Biochemist: The target is 2-amino-4-hydroxy-6-hydroxymethyldihydropteridine pyrophosphokinase from Anaplasmataceae: MKSYGIVVLSLGSNLGYRLSNIQLAIRMLPIVNKVCSCVYESEALLPHGAPISWNIPFLNMAVAGYTDLSPFALLCHIKKIENFLGRRNKEFWSPRTIDIDIILWNNVIINDETLQIPHQHMRYRDFVLIPICDICPQFTHNVFNISINTMLLDITQVNLVQRLNSTNFILHPFSPQVHITHPLNR

The starting minibinder is: MEGLTEKEKLIRFAEEVFEDYKSQMTEEAIENSKKNIEILKKAKPKQIFSVFVKPKGVTIYLIPN

Backbone model:
């Protein structure tokens, strides 16, 4: 079991070509040695009175890997990815081209106005926990001191997370030969 | 998404975020980032594994032919 540097992200999409949006976002993430979950479908979380046209199911998945960025620098990159891909409707609760959340990071605890690690809302979200269990089921939530699979067992609310038949699109990054020409690697 | 391929989106993302970070980069990082964007433009779409855009420069990962 590796004990260093793992960050776990949650990705979701319910606008446009949802799977293509997720795959493109994965390629834009500044994360090496990516390990991807299966892709799942869940119901949108909508406030009361939301337009029916907003009721589009999400595709959700998780990615784990390593980065040399600080948590806030990674958040900044994530916001650039989301802005680039989501250049359409940005109304609150509207359908989203892509949502990317930092969920867990190797024993990091951050409680800031703009960033909470572990993620503040992960505990009761099956569409977050189920994909993470594909790749890191024994990862320990360092505030609650329980594993992610234990947290999943405690959930009583189901958002109808369905594993896609086409989850054979699971991107399990291997270590390809790469052409790297940047001047410095820290 | 108006007729842009995934490769074209990756290139535009790299260029836009490169410009956002350029003022924080050394001249060497800028030059290497420009070279890497040109390599990205020449790569076959199926070769493109990842595009990293960081304050320290643009890095691409390609799958070999």
């Amino acid at each position: 079991m590796k004990s260093y540097g793992i960050v776990v992200l949650s990705l979701g999409s319910n606008l446009g070509y949802r799977l293509s949006n997720i795959q493109l976002a994965i390629r834009m993430l500044p994360i090496v040695n990516k390990v991807c979950s299966c892709v799942y479908e869940s119901e949108a979380l909508l406030p009361h009175g939301a337009p029916i046209s907003w009721n589009i199911p999400f595709l959700n998945m998780a990615v784990a890997g390593y980065t040399d960025l600080s948590p806030f620098a990674l958040l900044c990159h994530i916001k650039k990815i989301e802005n680039f891909l989501g250049r359409r409707n940005k109304e609150f609760w509207s359908p989203r081209t892509i949502d990317i959340d930092i969920i867990l990071w190797n024993n990091v605890i951050i409680n800031d106005e703009t960033l909470q690690i572990p993620h503040q809302h992960m505990r009761y979200r099956d569409f977050v926990l189920i994909p993470i269990c594909d790749i890191c089921p024994q990862f320990t939530h360092n505030v609650f001191n329980i594993s992610i699979n234990t947290m999943l067992l405690d959930i009583t609310q189901v958002n109808l997370v369905q594993r896609l038949n086409s989850t054979n699109f699971i991107l399990h990054p291997f270590s390809p030969q790469v052409h790297i020409t940047h001047p410095l690697n820290r | 998404m108006e007729g842009l391929t995934e490769k074209e989106k990756l290139i535009r993302f790299a260029e836009e975020v490169f410009e956002d970070y350029k003022s924080q980069m050394t001249e060497e990082a800028i030059e290497n980032s420009k070279k890497n964007i040109e390599i990205l433009k020449k790569a076959k779409p199926k070769q493109i594994f990842s595009v990293f855009v960081k304050p320290k420069g643009v890095t691409i990962y390609l799958i070999p032919n």

Structural biologist: Every structure and binding outcome here is predicted, and none is measured.

Biochemist: Should I prioritize F13W+L62W when choosing binders to make?

Structural biologist: No, predicted binding falls sharply from the start, with no reliable pose. The binder's F13, in helix 1, nestles against the target's hydrophobic M28, I81 and F84, where tryptophan may be too bulky. L62, in strand 2, has no steady target contact, but its mutation could also contribute.

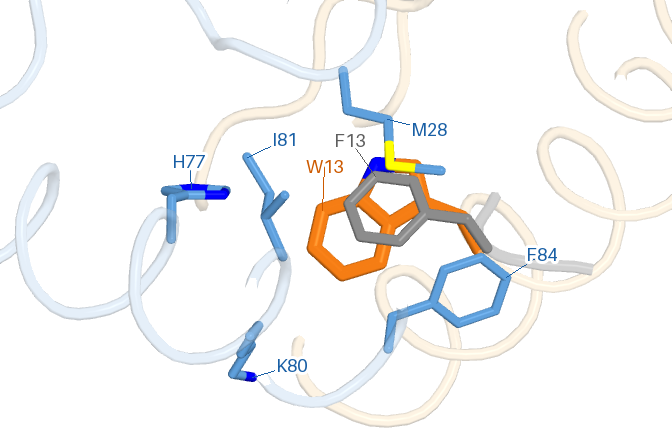
F13W, with the old side chain gray, the new one orange, and target residues including M28, I81 and F84 blue. Throughout, dashed lines are the polar contacts of just the one model drawn; the description keeps to bonds found in a majority of the models.

Biochemist: Is the V51Q variant a stronger binder?

Structural biologist: No, it's predicted to be far weaker, and its placement is uncertain. The binder's V51, in strand 1, makes a backbone-to-backbone hydrogen bond with target R27. Glutamine could too, so that contact doesn't explain the loss. Perhaps valine's preference for strands holds the backbone in position.

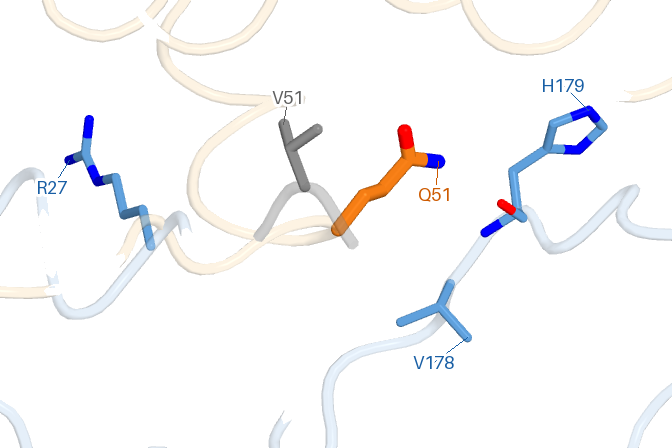
V51Q overlaid on the starting pose, near target R27, V178 and H179.

Biochemist: Does F13K make the association less stable?

Structural biologist: Yes, much less stable in the prediction, with no dependable pose. Lysine replaces the binder's aromatic ring with a charge beside target M28, I81 and F84, probably a poor match for that oily patch.

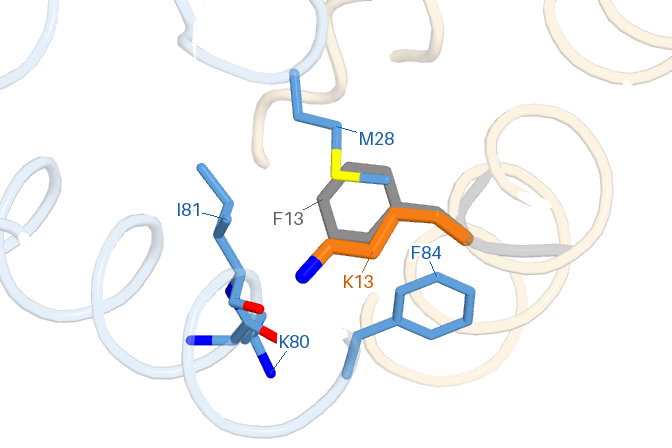
F13K superimposed on the starting pose, beside target M28, I81 and F84.

Biochemist: Should I prioritize E16I+D20S?

Structural biologist: No, expected binding falls. In binder helix 1, E16 rests against target F84 and D20 forms a salt bridge with target K80. Serine cannot keep that charge pairing, but with both acids changed and no trustworthy pose, the cause stays open.

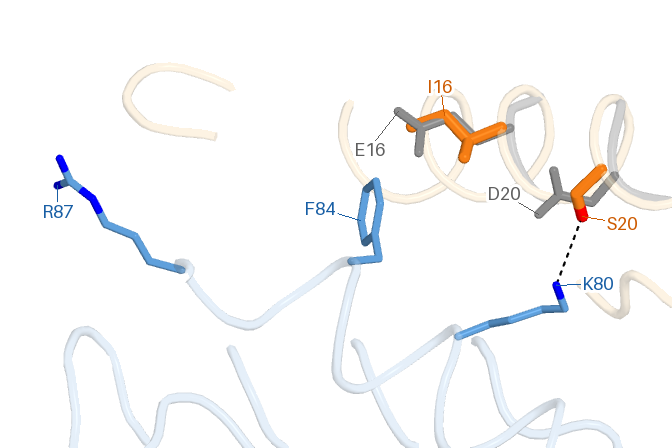
E16I+D20S with target K80, F84 and R87.

Biochemist: Does the V17Y+P55H candidate bind more strongly?

Structural biologist: No, it's modelled as far weaker, without a clear placement. The binder's V17, in helix 1, lies against target K80, where tyrosine might crowd the interface. Its loop residue P55 makes no consistent contact, though losing proline's rigidity could also matter.

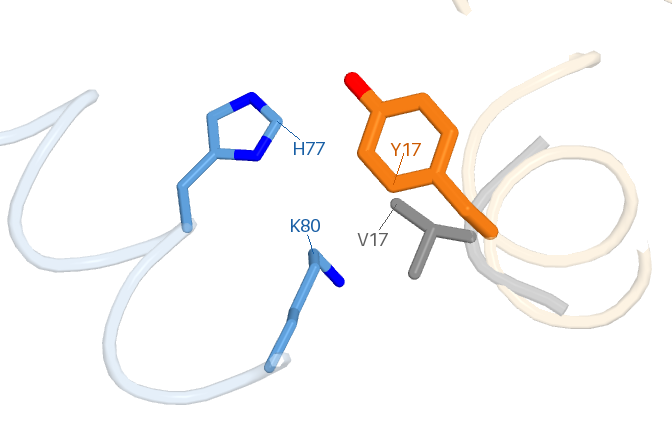
V17Y overlaid on the starting pose, beside target H77 and K80.

Biochemist: Does E16I+S50Y destabilize the complex?

Structural biologist: Yes, predicted stability drops, and the new contacts are uncertain. Originally, the binder's E16 meets target F84, while S50, in strand 1, hydrogen-bonds to target K34. Tyrosine may not fit serine's small polar niche, although E16I could equally be responsible.

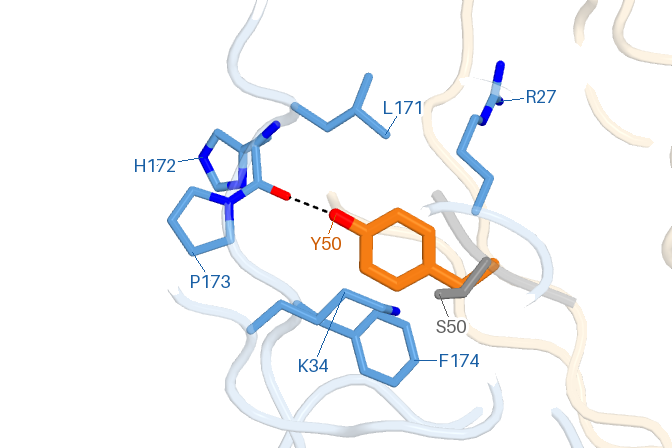
S50Y among target R27, K34, H172 and F174.

Biochemist: Does E6D+Y61I deserve priority?

Structural biologist: Yes, predicted binding rises, making this the current lead. In binder helix 1, the shorter D6 keeps the hydrogen bond to target S20, gives up the salt bridge with R27 and settles against L24. In strand 2, I61 loses tyrosine's contact with target V32. The pose shifts, and binder F52 leaves target I31 and V32. Neither mutation can take sole credit.

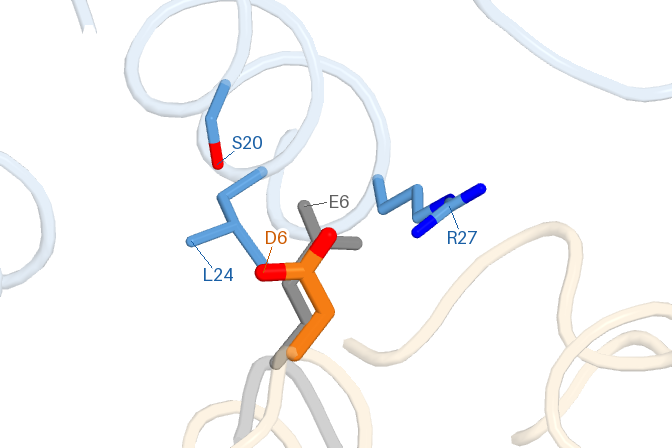
E6D with target S20, L24 and R27.

Biochemist: Is D6E+E16H stronger than the current lead?

Structural biologist: No, it's predicted to be far weaker, with no reliable pose. The binder's D6 meets target S20 and L24, while its E16 touches target F84 and now pairs with R87. Lengthening one acid may spoil its fit, and replacing the other removes the charge behind that salt bridge.

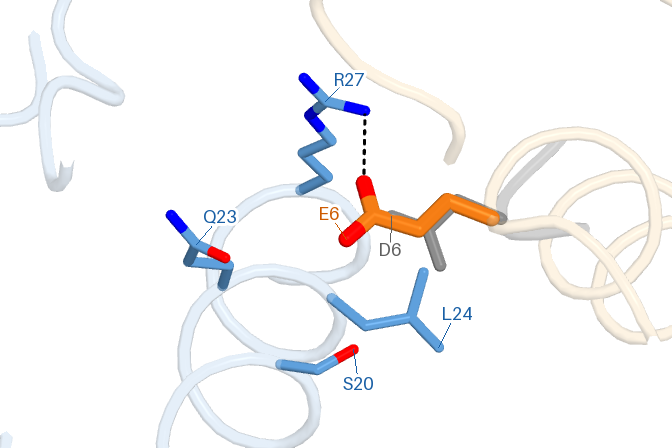
D6E with target S20, Q23, L24 and R27.

Biochemist: Does E16Y+V53Q loosen the association?

Structural biologist: Yes, computed stability falls. The pose shifts, and binder Y16 lies against target K80 and F84 without the R87 salt bridge. In strand 1, V53's backbone hydrogen bond to target H77 gives way to a glancing contact from Q53. Either loss could matter.

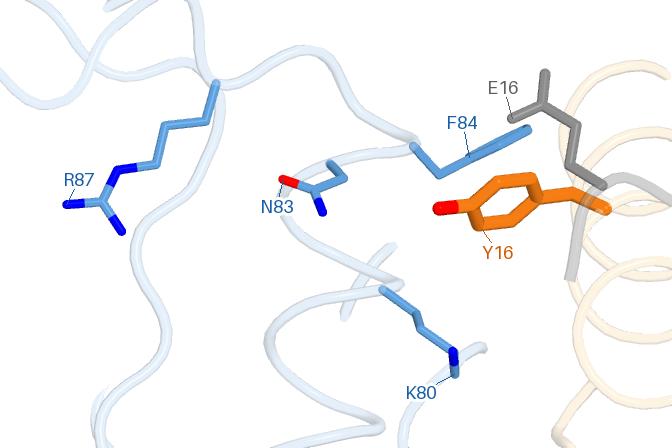
E16Y with target K80, N83, F84 and R87.

Biochemist: Should I prioritize L10V+K54V?

Structural biologist: No, predicted binding declines. The binder's L10, in helix 1, fits against target L24, R27 and M28, whereas the shorter valine only grazes L24 and M28. In strand 1, V54 keeps lysine's contact with target L69 but loses its salt bridge to D68. Binder F49 also leaves target H172. Poorer packing is a plausible cause.

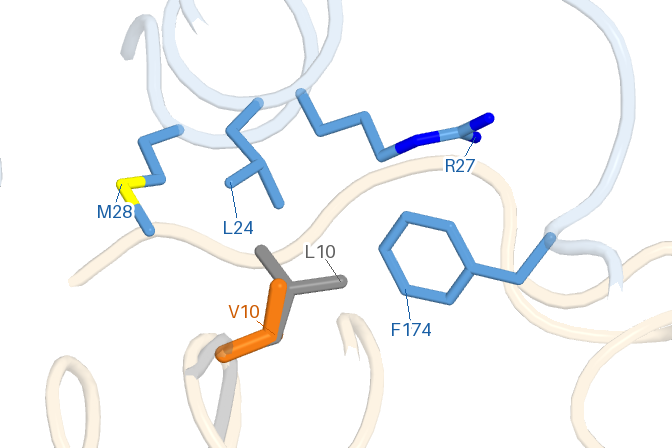
L10V with target L24, R27, M28 and F174.

Biochemist: Is K54T a stronger binder?

Structural biologist: Yes, it's predicted to be stronger and joins E6D+Y61I in the current lead. Binder T54 still touches target L69, and the pose shifts. The lost salt bridge to target D68 seems dispensable, though the contacts don't explain the gain.

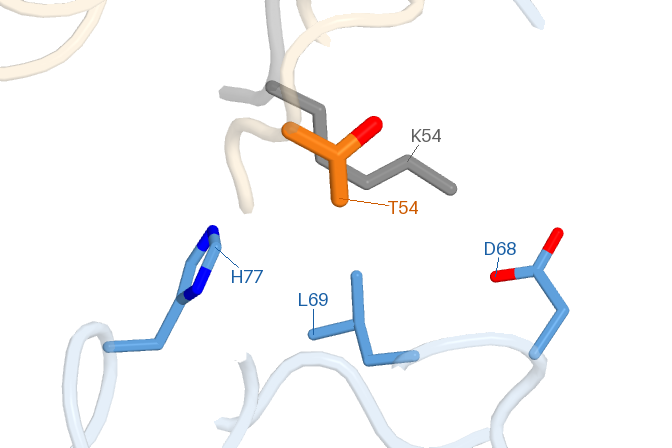
K54T with target D68, L69 and H77.

Biochemist: Does M1F+D6M make the complex less stable?

Structural biologist: Yes, modelled stability decreases. At the binder's N-terminus, F1 keeps methionine's contact with target F84 but loses L85. Binder M6 lies against target R27, whereas D6 met L24. A new backbone hydrogen bond from binder I48 to target R27 apparently doesn't compensate.

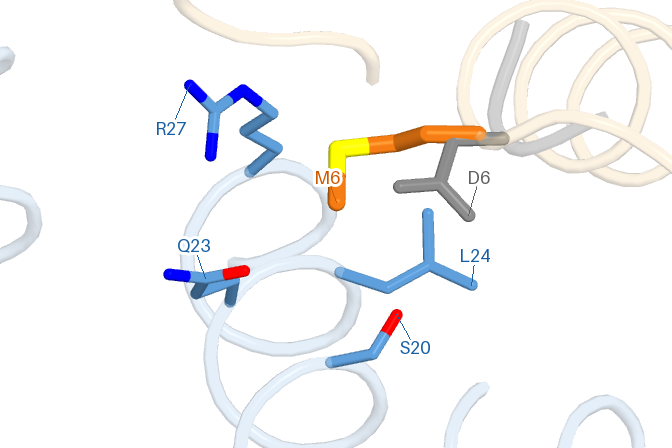
D6M with target S20, Q23, L24 and R27.

Biochemist: Is E28Q+T54L worth prioritizing?

Structural biologist: No, expected binding falls. Neutralizing E28, in binder helix 2, removes its salt bridge with target R186. Binder L54 touches target L69 as threonine does, but binder S50 loses a hydrogen bond to the backbone of target R27. Either the missing charge or the added bulk may be responsible.

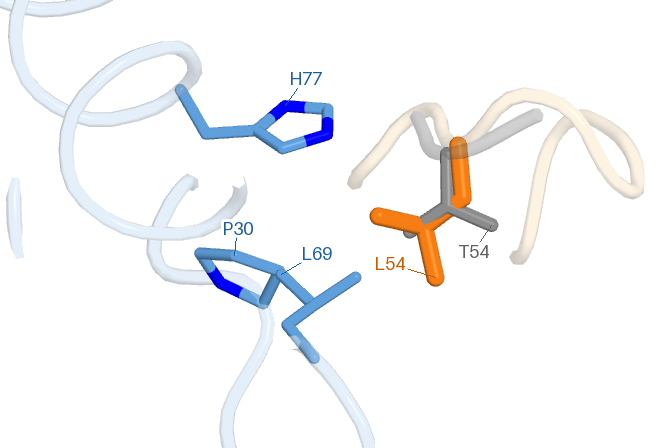
T54L with target P30, L69 and H77.

Biochemist: Does D6V bind more strongly?

Structural biologist: No, it's predicted to be weaker. The binder's D6 sits against target L24, while valine only brushes L24 and R27. This lone mutation suggests that a short polar side chain suits the spot better than a branched hydrophobic one.

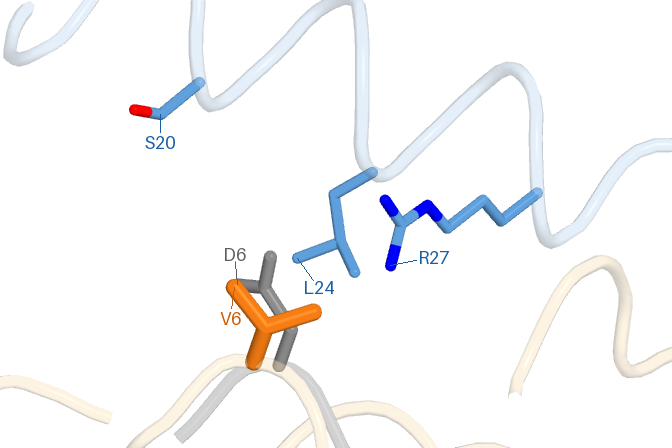
D6V with target S20, L24 and R27.

Biochemist: Does F49Q+F52I destabilize the association?

Structural biologist: No, predicted stability rises, so both mutations stay. In binder strand 1, F49 only skims target R27 and K34, whereas Q49 rests against F174. Binder I52 keeps phenylalanine's contact with target P30 but loses L29. Hydrogen bonds form from binder D6 to target S20 and from the I48 backbone to target R27, while binder S50 loses its bond to R27. The strand may seat better, through either mutation or both.

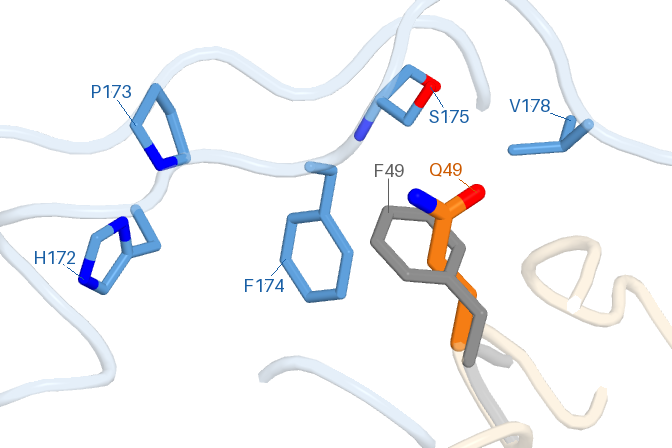
F49Q with target H172, P173, F174 and S175.

Biochemist: Which candidate is best overall?

Structural biologist: The one carrying E6D+F49Q+F52I+K54T+Y61I, predicted to bind far better than the start: MEGLTDKEKLIRFAEEVFEDYKSQMTEEAIENSKKNIEILKKAKPKQIQSVIVTPKGVTIILIPN

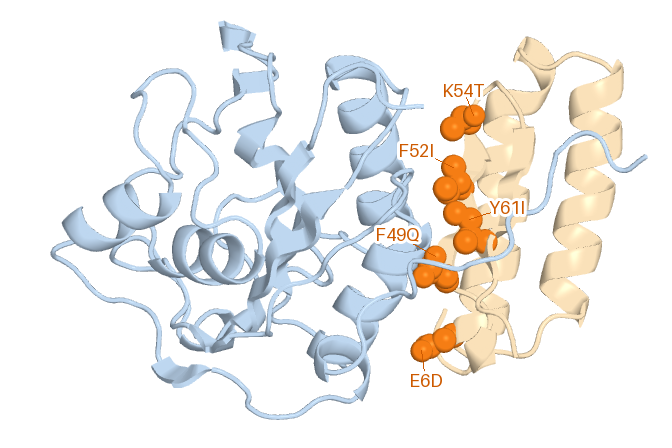
The final complex, with the target pale blue, the binder pale orange and side chains that differ from the start as orange spheres.

Biochemist: What does this target want from a binder?

Structural biologist: The predictions favor a hydrophobic helix face, with binder L10 and F13 covering target L24, M28, I81 and F84. Acids flank it: a short D6 by target S20, E16 against target F84, and D20 paired with target K80.

Along the binder's strand, they favor valines at 51 and 53, whose backbones bond to target R27 and H77, and a small polar S50 for target K34. Threonine is preferred to lysine at binder position 54, and Q49 and I52 are favored together, against target F174 and P30.

The clearest binder mutations to avoid are F13K, V51Q and D6V, each unfavorable alone. Shrinking L10, enlarging F13, V17 or S50, and replacing E16, D20, E28 or V53 also look risky, though those predictions come only from paired mutations.